The target is a phage tail protein from Bacteroidales, and the sequence shown may be just one domain of it. The binding site is made mostly of loops and mixes acidic side chains with nonpolar ones.

Target sequence: MSLYQDLNWAQGKKNLPGLRGVAYFINKKDIVKWPVLTDEGETVAACSTYTGDFELAADAKWKKVDVIQRKNSLTSEPQGERESTTVLNKLSVKHAGTDEEAIALQRYGNRDDLVWLVQDMNNQKKYRVVGSPIFDNITKVSLNLGSEATSEKATTIEVEATDECLPFYTGKIVTSEGDMNAPDPTPEGDV

The starting design is a 63-residue minibinder with two helices: GYYYDYYKRAQLRYARRIYKRLLRARERRESEPDGKDYERRRRNEERDERNLEQIERFMKKFQ

Backbone model:
């Protein structure tokens, strides 16, 4: 089967900009087994979506960040002048607040190789994966405490990840509050 | 069939595809003369070499 398909206008579907208000992150060292991104799939979706679940180290869990909708961006641009051998996935999100948890993320996240899952605006079960099993990811965390009455405190998180593409993930997300996005045996969403 | 985990083979196939492309890019750069864009070419070379190191490190995990 062809890995290429028509790119049609999405008639009758929303094409909402941005990312939903939740992101997840984990230190890459806590991922024991990555899901698979095949290039031999029968559909475009199979070649653009990770298959399977992340398997984590004992007791490791994804951490949640509540992020401000409409103050985020995710881009995927080729790197290099010839053949475009990789892409650079750039994520920018903001969290309202600069409290202790944000400080810890700044203190450790600037040096750690973190993998990010950001929820897609158009489908609650689809996440974009910013991070790669192969390439080291860079997370930069900035705090802004505001300087005027109209300024709000915010934590800005910027991620740069080299990858082959910007894939989807639809698998389970193990968190301290339970497994999010648990596999749904129903073939189609009736929601 | 191999005794390899299907999972391990899929990860290696993914890594090898990128690896081959970067090796071809290296070969092309070595055959091109220096020009007035040498700073951009140098930055691209440094990036590609770093990526190659990371790919080789990743592939070693399956040996």
């Amino acid at each position: 089967m062809s890995l290429y398909q028509d790119l049609n206008w999405a008639q009758g579907k929303k094409n909402l900009p941005g990312l939903r208000g939740v992101a997840y992150f984990i230190n890459k060292k806590d991922i024991v087994k990555w899901p698979v991104l095949t290039d031999e799939g029968e559909t475009v979706a199979a070649c653009s979506t990770y298959t399977g679940d992340f398997e984590l180290a004992a007791d490791a869990k994804w951490k949640k960040v509540d992020v401000i909708q409409r103050k985020n961006s995710l881009t995927s641009e080729p790197q290099g002048e010839r053949e475009s051998t990789t892409v650079l996935n750039k994520l920018s999100v903001k969290h309202a607040g600069t409290d202790e948890e944000a400080i810890a993320l700044q203190r450790y996240g600037n040096r750690d190789d973190l993998v990010w899952l950001v929820q897609d605006m158009n489908n609650q079960k689809k996440y974009r994966v910013v991070g790669s099993p192969i390439f080291d990811n860079i997370t930069k965390v900035s705090l802004n405490l505001g300087s005027e009455a109209t300024s709000e405190k915010a934590t800005t998180i910027e991620v740069e990840a080299t990858d082959e593409c910007l894939p989807f993930y639809t698998g389970k997300i193990v968190t301290s509050e339970g497994d999010m996005n648990a596999p749904d045996p129903t073939p189609e969403g009736d929601v | 069939g191999y005794y390899y985990d299907y999972y391990k083979r899929a990860q290696l196939r993914y890594a090898r595809r990128i690896y081959k492309r970067l090796l071809r890019a290296r070969e092309r750069r070595e055959s091109e003369p220096d020009g007035k864009d040498y700073e951009r070419r140098r930055r691209n070379e440094e990036r590609d070499e770093r990526n190659l190191e990371q790919i080789e490190r990743f592939m070693k995990k399956f040996q």

Binder helix 1 runs past the target's K33 to E40 stretch and on toward E83. Helix 2 faces the target's Q79, E81 and P133 to D136. Changes always refer to the binder, and each design is compared with the template, the best design so far. All structures and outcomes here are computed, and no experiment has confirmed them.

## Design 1: R47Y

R47, on helix 2, rests against the target's Q79. With R47Y, the predicted affinity of the binder for the target falls. Tyrosine still reaches Q79, and new contacts appear elsewhere, so the contacts do not explain the drop. Losing positive charge near an acidic surface may contribute. The template keeps R47.

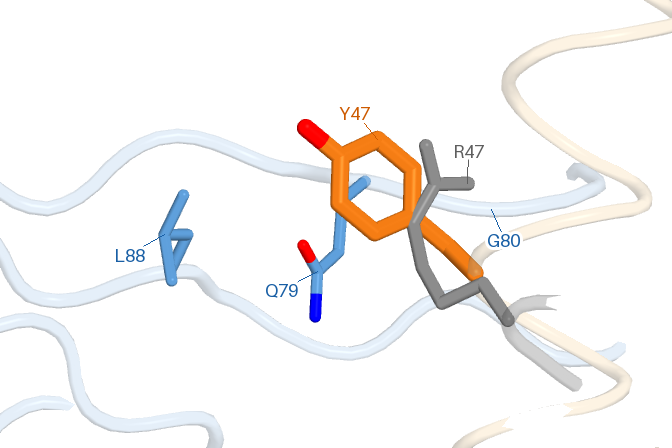
R47Y near the target's Q79, G80 and L88, with the old side chain gray, the new one orange and target residues blue. Each close-up shows one of several predicted models, with close polar atoms joined by dashes; a bond that most other predictions lack is treated as absent in the text.

## Design 2: Q11W+R28D

On helix 1, Q11 hydrogen-bonds to the backbone of target P35, and R28 forms a salt bridge with target E83 while lying near target R82. The binder with Q11W+R28D is predicted to be a much weaker hit than the template. It finds no reliable placement, and both changes are dropped. Tryptophan may crowd the interface, or aspartate may repel E83.

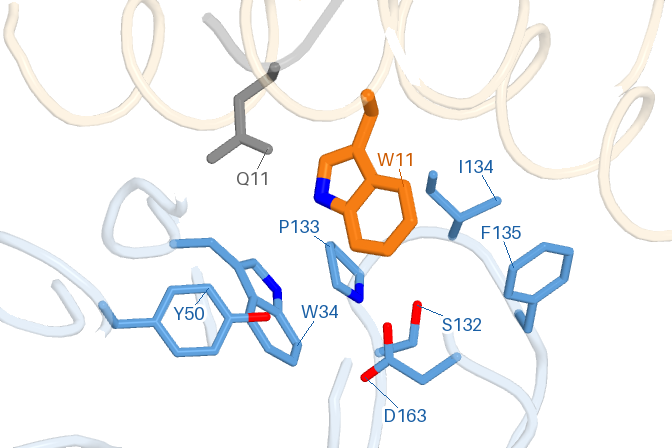
Q11W, overlaid on the template's pose, near target W34, Y50 and P133.

## Design 3: Q11K+R40M+Q54M+I55R

Q11 bonds to the target's backbone. On helix 2, R40 pairs with target E81, Q54 touches target F135 and hydrogen-bonds to D136, and I55 lies against target I134 and F135. Versus the template, this variant is predicted to be by far the weaker binder, and it is discarded. Its position on the target is uncertain. Lost polar bonds and a charge placed against nonpolar residues are both plausible causes.

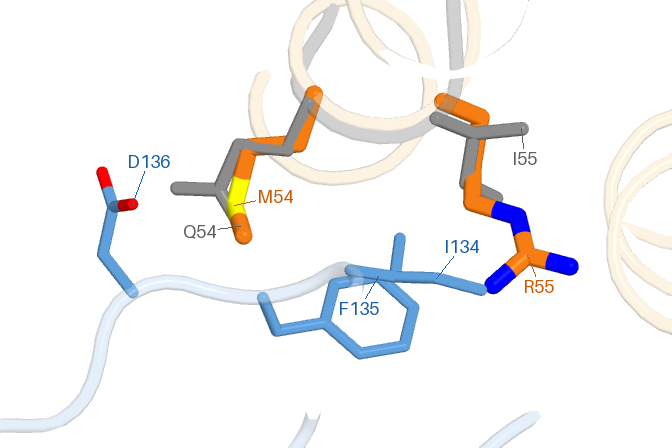
Q54M and I55R, overlaid on the template's pose, beside target I134, F135 and D136.

## Design 4: I18V+R21H

On helix 1, I18 touches target F135, and R21 hydrogen-bonds to the backbone of target E83. For this binder, I18V+R21H is predicted to help binding. V18 now meets target T86 and H21 meets T85, while binder A10 gains contact with target T38 and D39. Some polar links disappear, including binder R17's salt bridge to D39. Shorter side chains may let the helix settle better, though neither can be credited alone. This design becomes the template.

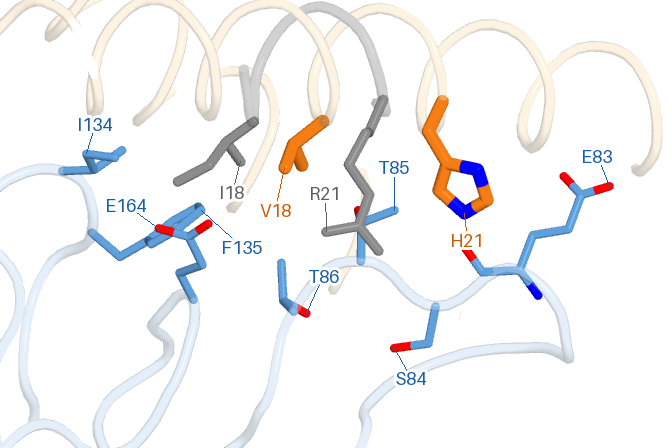
I18V and R21H near target E83, T85, T86 and F135.

## Design 5: Q54T+I55R

Q54 touches target F135 and bonds to the backbone of D136, while I55 also leans on F135. With Q54T+I55R, predicted affinity falls sharply. No dependable complex emerges, and the template stands. Threonine may be too short to reach D136, and arginine's charge probably suits the nonpolar patch poorly.

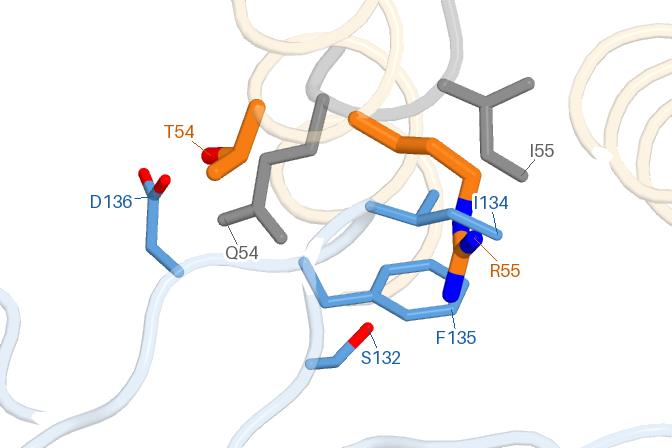
Q54T and I55R, overlaid on the template's pose, near target I134, F135 and D136.

## Design 6: Y14R

Y14, in the middle of helix 1, touches target I134 and E164 and hydrogen-bonds to the backbone of T85. The binder with Y14R is predicted to be a hit comparable to the template. Arginine forms salt bridges with target D163 and E164, bonds to Y50, and touches L37 and I134. These gains may be offset by the cost of stripping water from charged groups and by contacts lost at binder A10 and V18. Y14 stays.

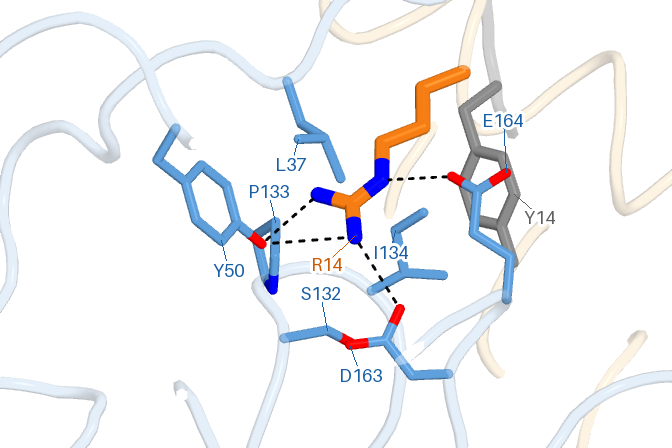
Y14R near target Y50, D163 and E164, with the old binder overlaid on the new pose.

## Design 7: Y6W+Q11R+A15M+Q54M

On helix 1, Y6 contacts target V36, Q11 only grazes target Y50, P133 and I134, and A15 grazes I134. Q54 holds target F135 and D136. Versus the template, this variant is predicted to be a far weaker binder. It has no trustworthy docking position and is set aside. Larger side chains may prop helix 1 away from the target, and methionine cannot reproduce Q54's hydrogen bond.

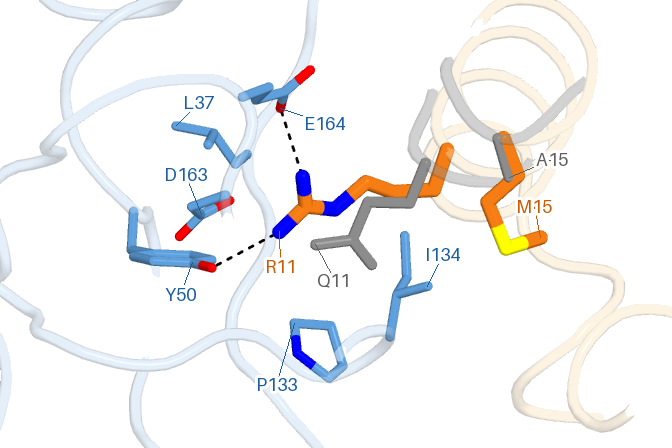
Q11R and A15M near target L37, Y50, P133 and I134.

## Design 8: Y3E+Y4E+R47H+F58L

Near the start of helix 1, Y3 touches target K33, while Y4 has no lasting contact. On helix 2, R47 meets target Q79, and F58 covers target P133 and I134. For this binder, the combination is predicted to hinder binding severely. Its placement is unresolved, and the template is unchanged. Added negative charge on a binder facing an acidic site, or loss of the F58 ring, could be responsible.

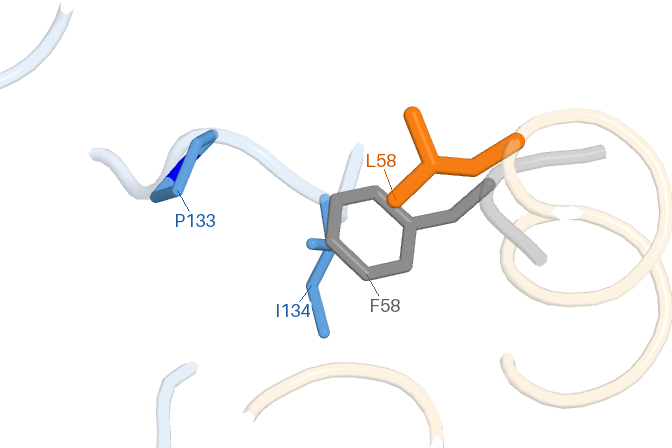
F58L beside target P133 and I134.

## Design 9: N51L

N51, on helix 2, sets a polar amide against the ring of target F135. With N51L, predicted affinity rises. Leucine keeps that contact and also reaches target T162, while target E81 swaps its salt bridge from binder R40 to R29. Leucine is similar in size but nonpolar and helix-favoring, so it probably makes a better partner for the ring. N51L joins the template.

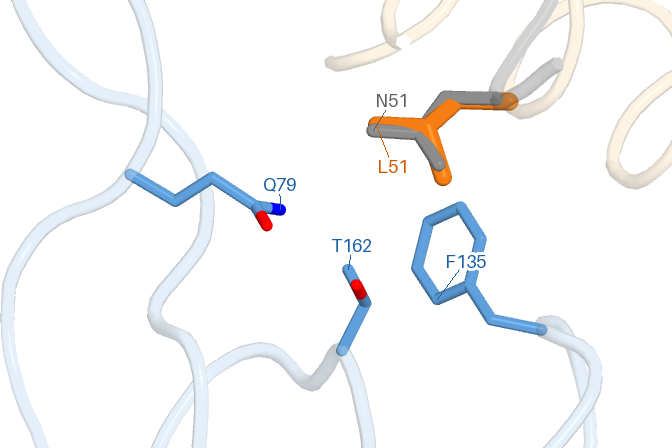
N51L among target Q79, F135 and T162.

## Design 10: Y14R+E39G

Y14 still contacts target T85, I134 and E164, while binder E39, on helix 2, has no steady partner. The binder with Y14R+E39G is predicted to be about as good a hit as the template. R14 again pairs with target D163 and E164 and bonds to Y50, and G39 stays clear of the target. Arginine seems to trade one workable set of contacts for another. Neither change is kept.

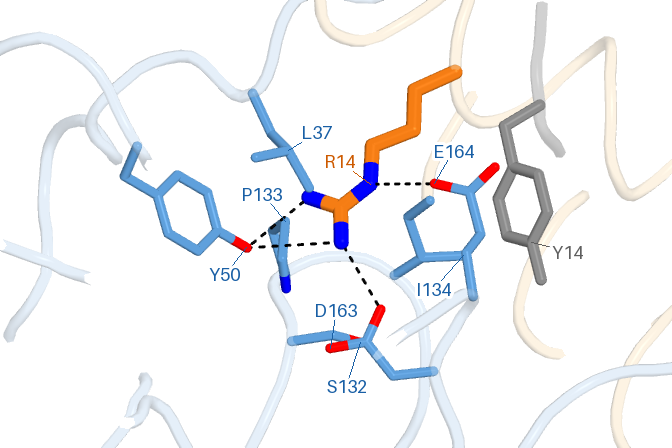
Y14R near target L37, Y50, D163 and E164.

## Design 11: A15M+Q54L

A15 now sits against target I134, and Q54 touches target F135 and bonds to the backbone of D136. Versus the template, the A15M+Q54L variant is predicted to be much the weaker binder. No clear binding arrangement is found, so it is dropped. Methionine may not fit where alanine does, and leucine's side chain cannot hydrogen-bond. A nonpolar neighbor evidently does not guarantee room for more hydrophobic bulk.

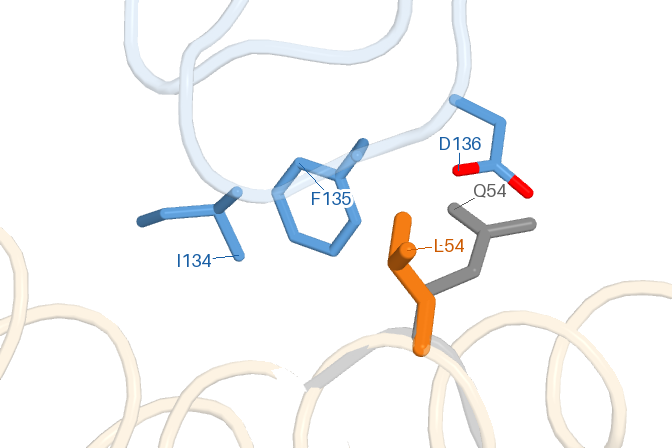
Q54L, overlaid on the template's pose, beside target I134, F135 and D136.

## Design 12: Y14R+A15G+E53A+I55T

Y14 contacts target T85, I134 and E164, and A15 touches I134. On helix 2, I55 meets target F135, and E53 has no regular contact. For this binder, the set is predicted to help binding, and it all enters the template.

The binder shifts on the target. R14 pairs with target D163 and E164, bonds to Y50, and lies along L37, P133 and I134. G15 only brushes I134, T55 rests on it, and A53 remains free. Binder Y7 and Q11 gain hydrogen bonds to the backbone of target W34. Since Y14R alone is neutral, the smaller residues at 15 and 55 may allow a better fit, but no change is isolated as the cause.

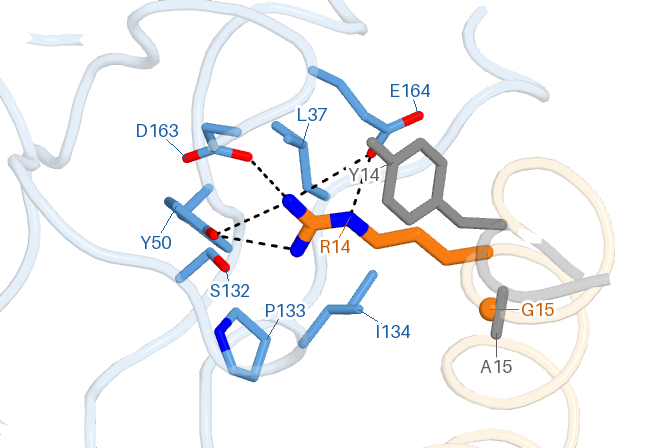
Y14R and A15G near target I134, D163 and E164, with the old binder overlaid on the new pose.

## Design 13: E45K

E45, on helix 2, makes no persistent contact with the target. With E45K, predicted affinity stays about where it was. Lysine also finds no partner, and small contact shifts elsewhere bring no net gain. Positive charge away from the interface seems to add little, and E45 remains.

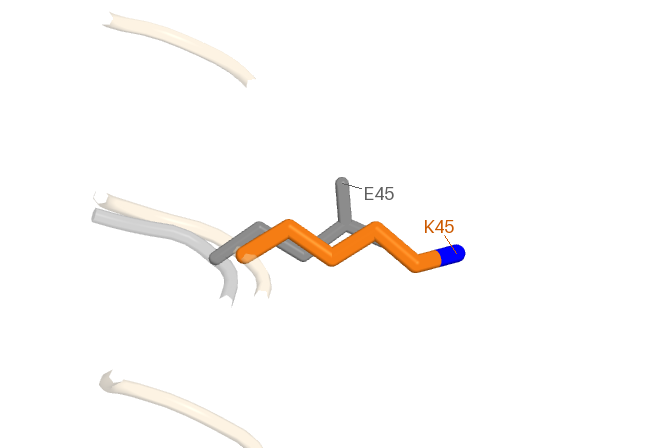
E45K, with no target residue close enough to draw.

## Design 14: H21R+D48N

H21 touches target T85, while D48, on helix 2, has no steady contact. The binder with H21R+D48N is predicted to be a hit on a par with the template, which is retained. R21 touches T85 just as histidine does, and N48 stays free. Restoring arginine at no apparent cost suggests that histidine is not essential in this setting.

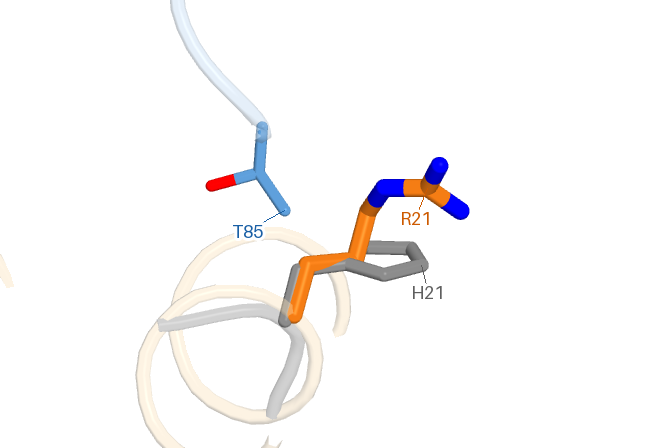
H21R beside target T85.

## Design 15: K36Q

Binder K36 lies in the loop between the helices, without a lasting target contact. Versus the template, the K36Q variant is probably an equally good binder in the model. Glutamine makes no contact either, which likely explains the indifference. K36 is kept.

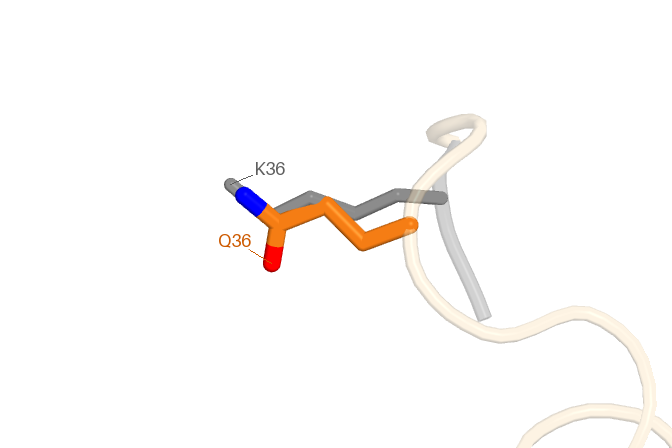
K36Q, with no target residue near enough to show.

## Design 16: R13Y+R17D+R57D+F58K

On helix 1, R13 forms salt bridges with target D39 and E40, and R17 with D39. On helix 2, R57 pairs with target D136, and F58 covers target P133 and I134. For this binder, these changes are predicted to hinder binding greatly. The variant cannot be placed with confidence and is discarded. Aspartates facing target acids probably repel them, and lysine is a poor substitute for a nonpolar ring, though the effects cannot be separated.

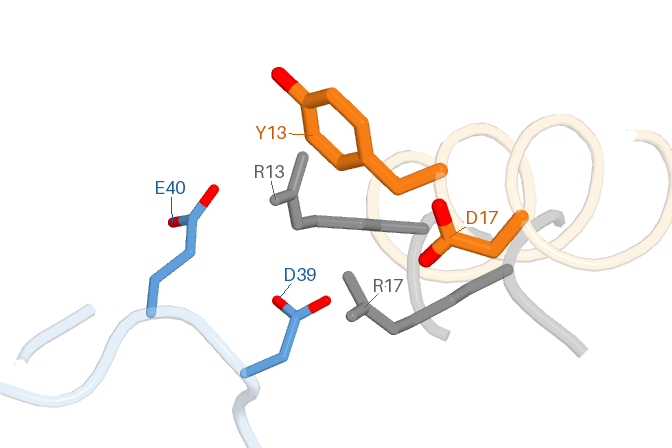
R13Y and R17D, overlaid on the template's pose, near target D39 and E40.

## Design 17: A10E+R28Y+R40Y+R47I

A10, on helix 1, touches target V36. R28 and R40 form salt bridges with target E83 and E81, respectively, and R47 rests on target Q79. With these changes, predicted affinity falls. E10 hydrogen-bonds to target T38 but sits near the like charge of E40. Y28 bonds to target R82 and still touches E83, while Y40 and I47 hardly reach their former partners. The new hydrogen bonds apparently do not repay the lost charge pairing, and the template stands.

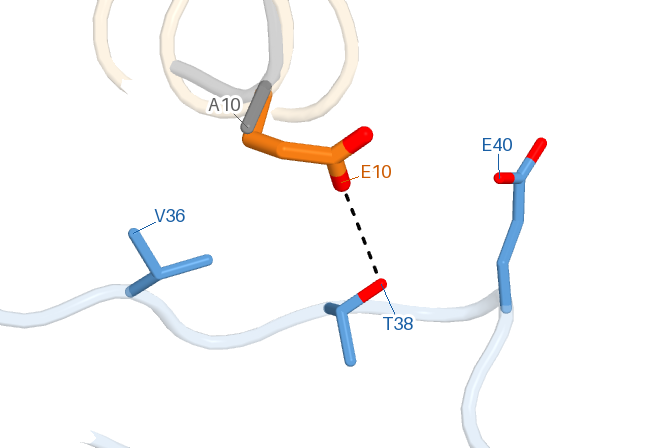
A10E near target V36, T38 and E40.

## Design 18: R24A

R24, on helix 1, has no stable contact with the target. The binder with R24A is predicted to be a hit comparable to the template. Alanine makes no contact either, suggesting that an arginine without a partner is dispensable. The template keeps R24.

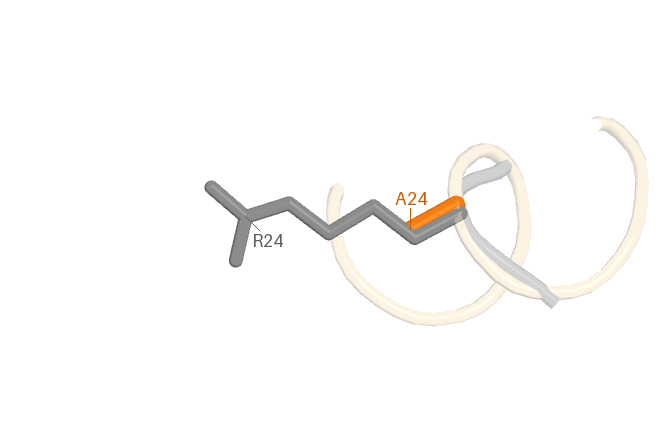
R24A, with no target residue within drawing range.

## What the target asks of a binder

The best design overall is design 12, which carries Y14R+A15G+I18V+R21H+N51L+E53A+I55T. It is predicted to bind far better than the starting design, with a confidently modelled interface.

Final sequence: GYYYDYYKRAQLRRGRRVYKHLLRARERRESEPDGKDYERRRRNEERDERLLAQTERFMKKFQ

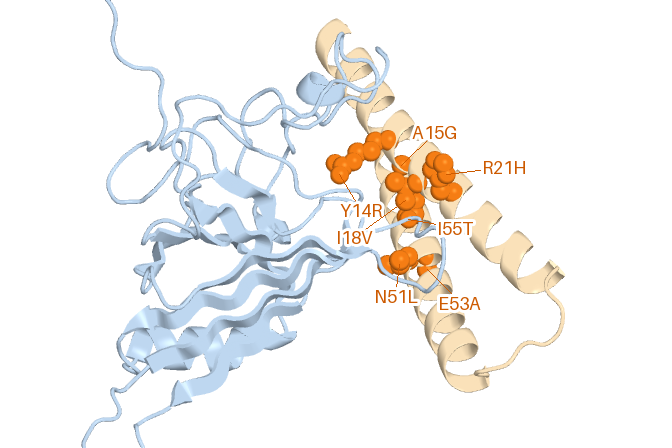
The whole final complex, with the target pale blue, the binder pale orange and side chains that differ from the start as orange spheres.

The predictions favor close, mostly nonpolar contact with the target's P133, I134 and F135, supplied by binder V18, L51, T55 and F58. Leucine at 51 has the cleanest support, because it improves the prediction as a lone change. Small residues appear to suit binder positions 15 and 55.

Around that patch, the predictions favor arginines that reach the target's acids: binder R13 and R17 at target D39 and E40, R28 at E83, R40 at E81, and R57 at D136. Binder R14 pairs with target D163 and E164, although it ties with tyrosine when changed alone. At binder position 47, beside target Q79, arginine is preferred to tyrosine. Binder Y7 and Q11 hydrogen-bond to the target backbone around W34 and P35, and Q54 bonds to target D136.

The predictions argue against acids facing acids, bulk at binder position 15, charge at 55 or 58, and replacing Q11 or Q54. Each of these warnings comes from combined changes, so it is an inference. The changes tried at binder positions 24, 36 and 45, which make no steady contact, have little predicted effect.